Biochemist: The target is a DUF3859 domain-containing protein from Bacteroidia.

Target sequence: MRRKNPIFKIYSYGEYSRWNRESKEIPKILNFTTTIEAEIGTEFGYVLHIKNGKSENIKYKIEHPPFKNENGEIVPPFEGWEFIRTNDYRFYLGDCIWEPLEDKLGDWELTTYHNGKAVAKKLFKVVKKEN

Starting nanobody, numbered sequentially: QVQLQESGGGLEQAGDSLRLSCAASGLTLSNYPMGWFRQAPGKEREFVAYIYPNGSYTYYTNSVKGRFTISRDNAKNTVYLQMNSLKPEDTAVYYCARKPRPSYSPLEDYYDYWGQGTQVTVSS

Structural biologist: All the structures and outcomes here are computed, not measured.

Biochemist: What do D109E and Y110L do in the binder's CDR3?

Structural biologist: They make a much poorer predicted binder. E109 gains a salt bridge to target R18, but L110 trades the tyrosine's packing along target R21 to K24 for W19 and C96. Binder E108 also loses its salt bridge to target R21. The starting design stays.

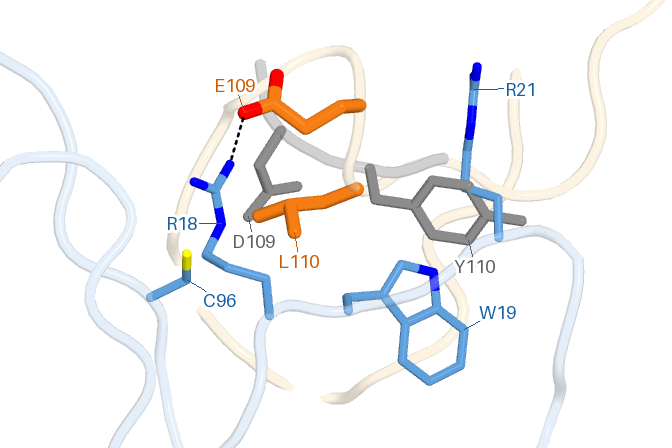
D109E and Y110L near target R18, W19, R21 and C96, with the old binder overlaid on the new pose, old side chains gray, new ones orange and target residues blue. Only one of the repeated predictions is pictured each time, with dashes for its possible hydrogen bonds; the text goes by what most predictions agree on, which may be fewer bonds.

Biochemist: And R101F with Y110R, in the same loop?

Structural biologist: That candidate comes out ahead in the prediction and becomes the best design so far. The pose shifts. F101 gives up a salt bridge to target E43, keeps W19 and adds Y92, while R110 bridges target E43 and D95. Aromatic packing plus a relocated positive charge probably suits this patch, though neither substitution is isolated.

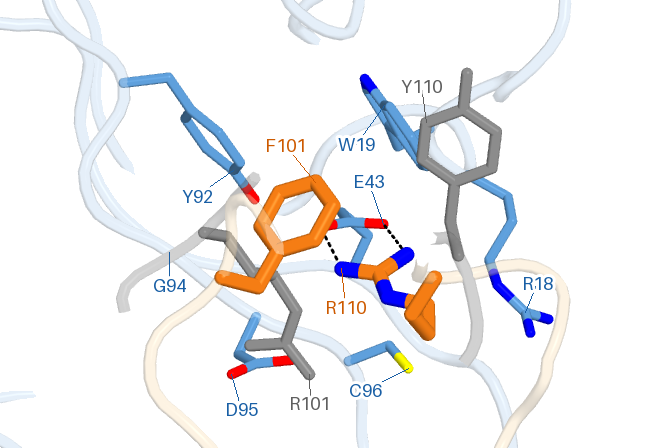
R101F and Y110R near target W19, E43, Y92 and D95, with the old binder overlaid.

Biochemist: Building on that, what about P53N in CDR2?

Structural biologist: The prediction puts it far behind. Proline only grazes target E79 and G80, and asparagine makes no lasting contact. The pose moves, and binder Y52 and Y57 lose hydrogen bonds, so proline may be holding the loop in shape.

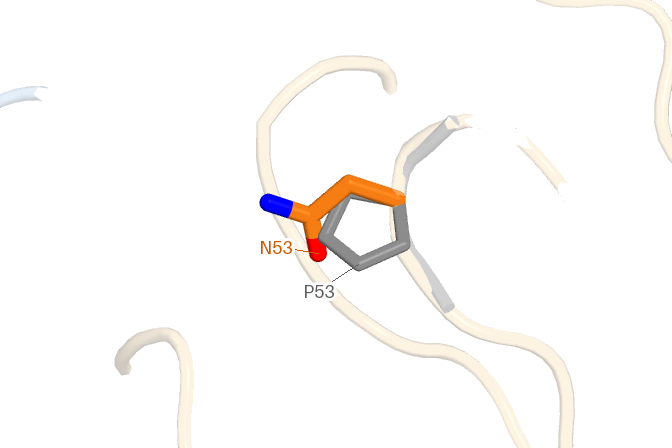
P53N with the old binder overlaid and no target residue close enough to draw.

Biochemist: How do Y104N and S105R fare in CDR3?

Structural biologist: They give a far poorer predicted binder. Y104 packs against target F67, V75, F78 and W98, of which asparagine keeps only W98. Position 105 leaves target W98 for W19, and the pose shifts. Losing the ring from that hydrophobic cluster plausibly contributes.

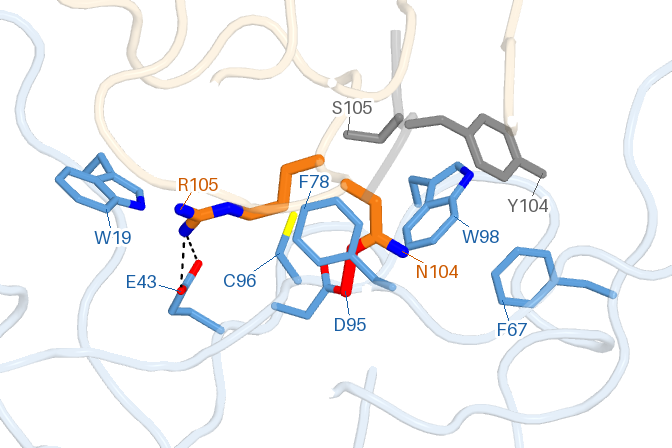
Y104N and S105R near target W19, F67, F78 and W98.

Biochemist: What happens with F101H alone?

Structural biologist: It comes out well behind in the prediction. Histidine retains target W19 but loses Y92, which the original arginine also missed in the starting design. A nonpolar ring seems better suited to those two aromatics.

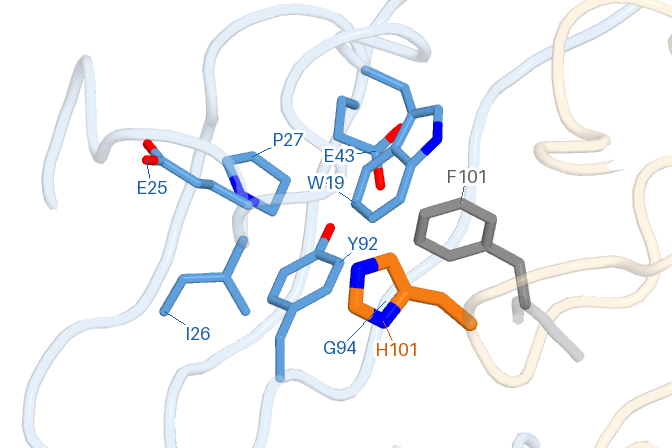
F101H near target W19 and Y92.

Biochemist: And P102F with R110Y?

Structural biologist: A much poorer predicted binder results, with no reliable placement on the target. The pair replaces a proline nestled against target Y60, I62, F78 and D95, and removes R110's salt bridges. Either change could be responsible.

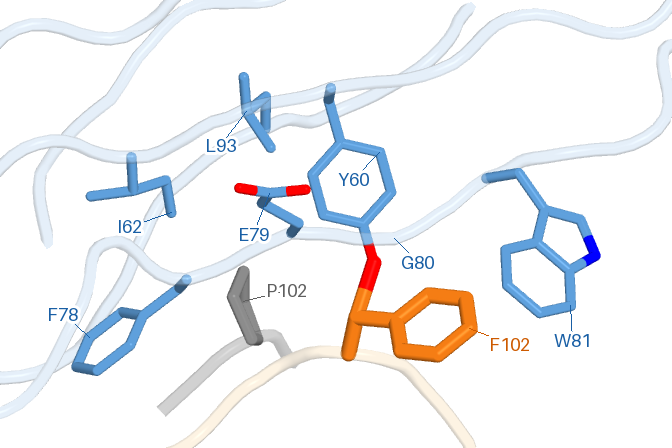
P102F near target Y60, I62 and F78.

Biochemist: What about N31Y in CDR1 with P102Y?

Structural biologist: This candidate falls far behind in the prediction. Y31 extends its packing from target W81 to E82 and F83. Y102, however, packs only on target F78, with a backbone hydrogen bond to Y60, and neighbouring binder S103 loses its backbone bond to target D95.

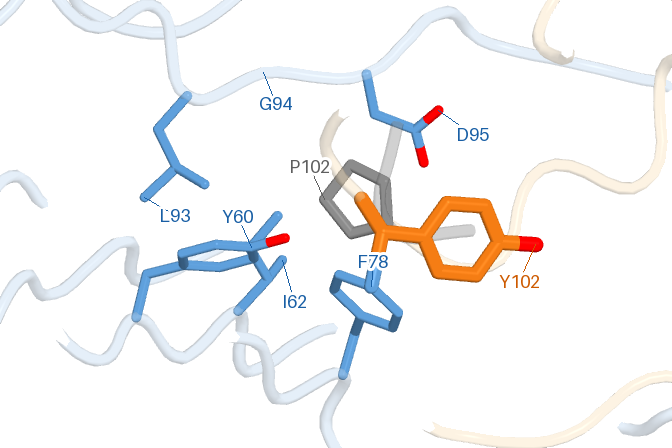
P102Y near target Y60, I62, F78 and D95.

Biochemist: And P102L by itself?

Structural biologist: It is a far poorer predicted binder. Leucine merely brushes target G94, and binder S103 loses its hold on target D95 and W98. Proline's compact, rigid ring probably both fits the site and positions its neighbour, consistent with the two aromatic replacements.

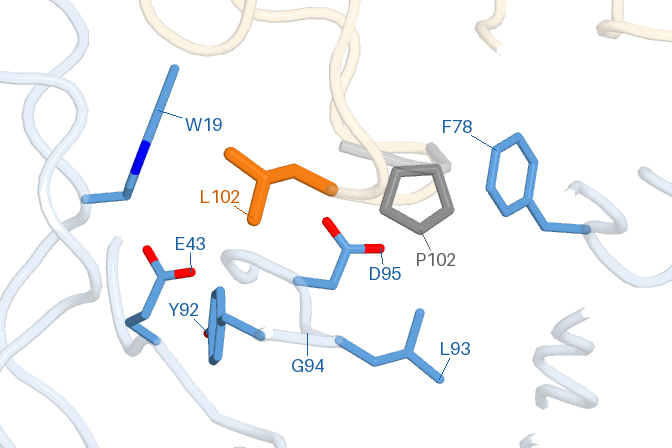
P102L near target F78, G94 and D95.

Biochemist: How about N54G in CDR2 with D109Y?

Structural biologist: The pair makes a better predicted binder and is carried forward. G54 just reaches target W81, where asparagine had no stable contact. Y109 gives up the salt bridge that aspartate now makes with target R18 and only skims W19, R21 and G41. These contacts don't explain the gain.

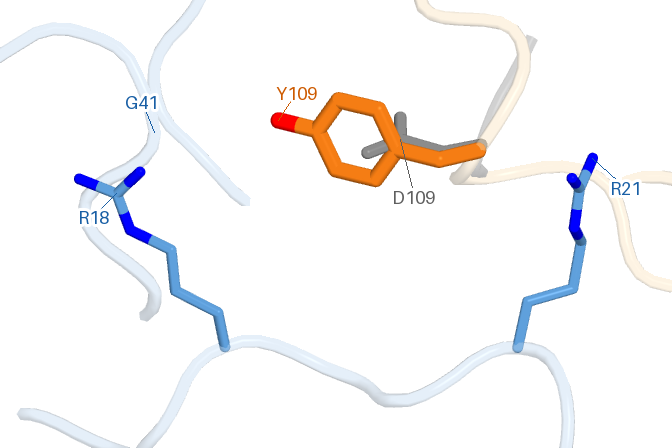
D109Y near target R18, R21 and G41.

Biochemist: What do Y57F in CDR2 and S105Y do?

Structural biologist: They come out far behind in the prediction, without a dependable pose. Phenylalanine lacks the hydroxyl that can hydrogen-bond to target N69, and tyrosine might crowd the place where serine sits against target W98. The two effects can't be separated.

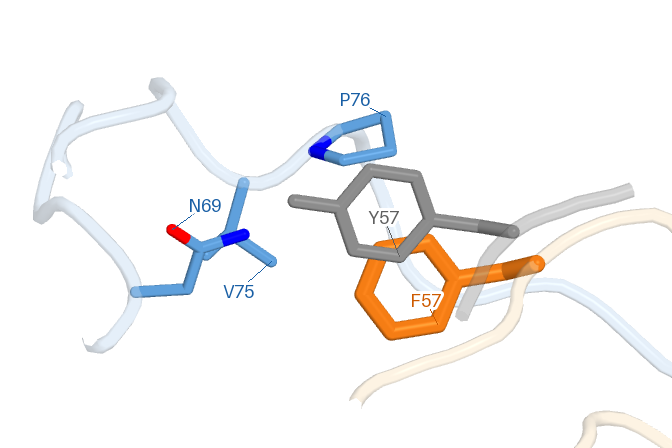
Y57F near target N69, V75 and P76.

Biochemist: And Y52G in CDR2?

Structural biologist: It comes out ahead in the prediction and is now the best design so far. Tyrosine's packing on target F78 and hydrogen bond to the P76 backbone both disappear, while binder Y109 settles against target R18. Removing bulk may let the loops seat better, but the contacts alone don't show why.

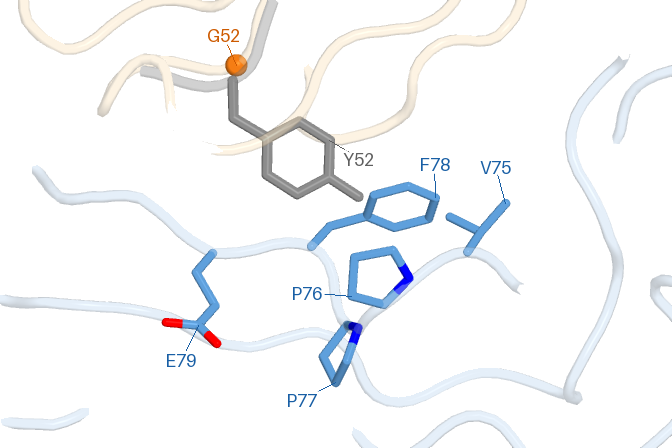
Y52G near target P76 and F78.

Biochemist: What about S103M with Y104L?

Structural biologist: That is a much poorer predicted binder, and its position on the target is uncertain. S103 hydrogen-bonds to target D95 through both backbone and side chain. Methionine lacks that hydroxyl, and leucine probably cannot cover Y104's broad hydrophobic site.

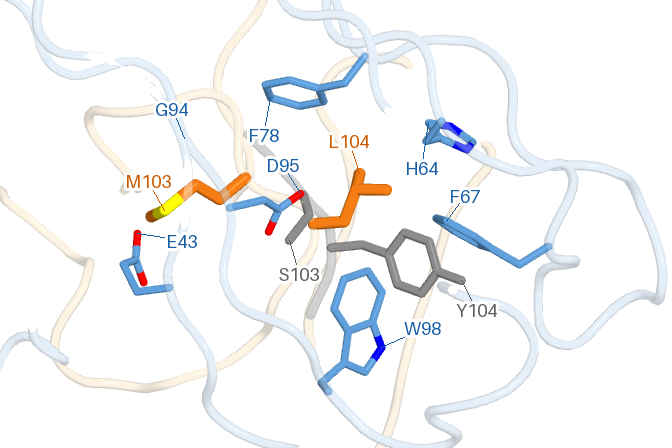
S103M and Y104L near target F67, F78, D95 and W98.

Biochemist: And N31G with Y104S?

Structural biologist: The prediction places them far behind. G31 loses asparagine's hydrogen bond to target E82 and most contact with W81. S104 gains hydrogen bonds to target D95, but its packing shrinks to W98. Every smaller residue at 104 accompanies a large predicted loss, though always alongside another substitution.

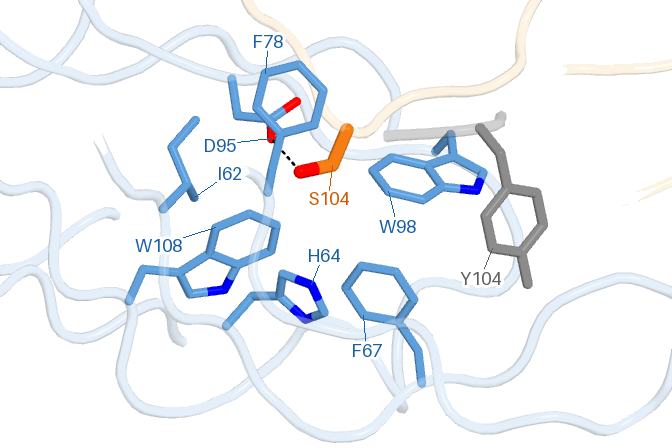
Y104S near target F67, F78, D95 and W98, with the old binder overlaid.

Biochemist: How does S30P in CDR1 do with Y109F?

Structural biologist: It gives a poorer predicted binder. P30 rests more firmly on target W81 than serine does, but F109 loses tyrosine's packing on target R18. The hydroxyl may help place the ring, or proline may strain CDR1.

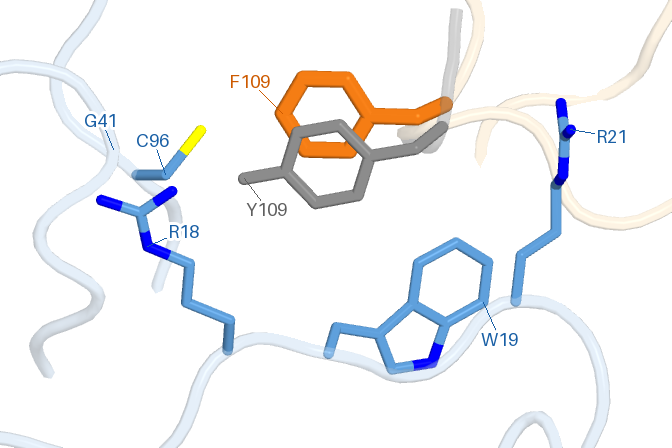
Y109F near target R18, W19 and R21.

Biochemist: What about S56D in CDR2 with Y109D?

Structural biologist: The candidate comes out well behind in the prediction. Neither residue at 56 engages the target steadily. D109 restores the salt bridge to target R18, yet binder P102 and S103 lose contacts with target D95. The bridge apparently cannot offset the other changes.

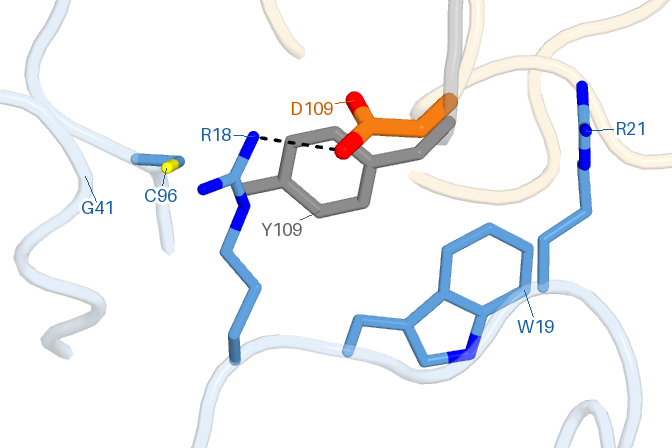
Y109D near target R18, W19 and R21.

Biochemist: And K99A with Y109E, both in CDR3?

Structural biologist: They produce a far poorer predicted binder. Position 99 has no lasting target contact either way, and E109 exchanges packing on target R18 for glancing contact with W19 and R21. Binder P102 loses target F78 and D95, and Y104 loses F67, suggesting the loop sits less well.

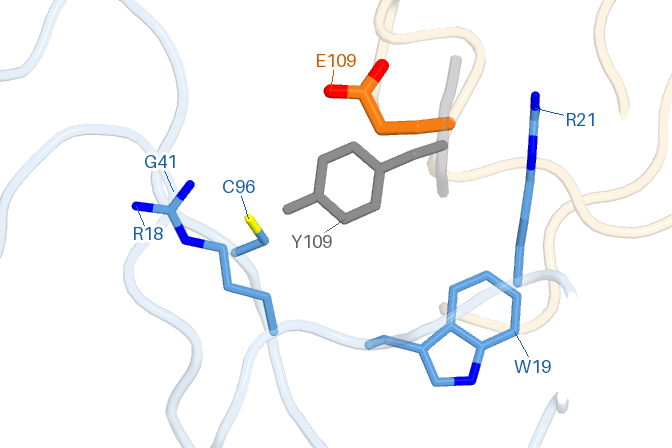
Y109E near target R18, W19 and R21.

Biochemist: What do S30D and Y59R, in CDR1 and CDR2, do?

Structural biologist: They land far behind in the prediction. D30 packs on target W81, and R59 swaps tyrosine's packing on target N69 for a salt bridge to E70. Binder P102 loses target D95, but the contacts hardly account for so large a drop.

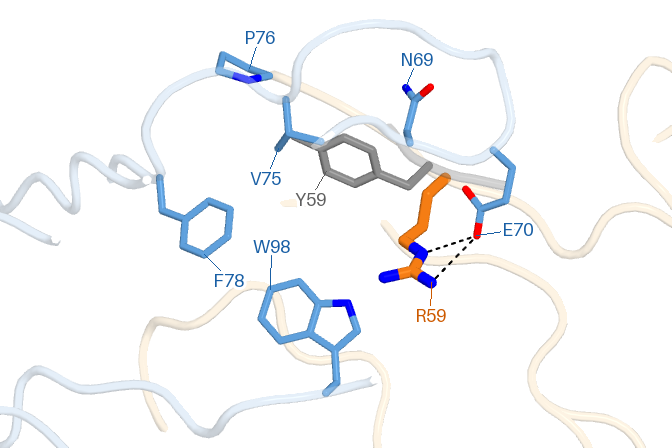
Y59R near target N69 and E70.

Biochemist: Which design is best overall?

Structural biologist: The one carrying Y52G, N54G, R101F, D109Y and Y110R. It is a far better predicted binder than the start, with a confidently modelled interface.

Its sequence: QVQLQESGGGLEQAGDSLRLSCAASGLTLSNYPMGWFRQAPGKEREFVAYIGPGGSYTYYTNSVKGRFTISRDNAKNTVYLQMNSLKPEDTAVYYCARKPFPSYSPLEYRYDYWGQGTQVTVSS

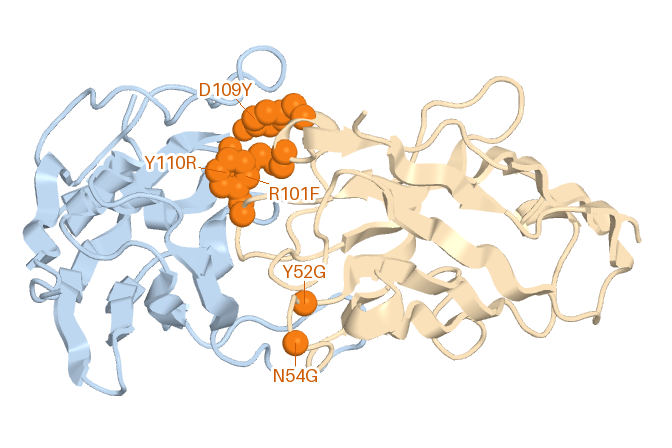
The final complex, with the target pale blue, the binder pale orange and side chains that differ from the start as orange spheres.

Biochemist: So what does this target want from a binder?

Structural biologist: The predictions favor an interface carried by CDR3. That means a nonpolar ring at 101 against target W19 and Y92, proline at 102 against Y60, I62 and F78, and a small hydrogen-bonding residue at 103 for D95. They favor a large aromatic at 104 across target F67, V75, F78 and W98, serine at 105 beside W98, tyrosine at 109 against R18, and arginine at 110 for E43 and D95. Of these, only 101 and 102 are tested singly.

Around that core, the predictions favor glycine at 52 and proline at 53, with binder N31 against target W81 and E82, and tyrosines 57 and 59 against P76 and N69. They argue against enlarging 102, shrinking 104, or adding salt bridges at 59 or 109 at the expense of packing.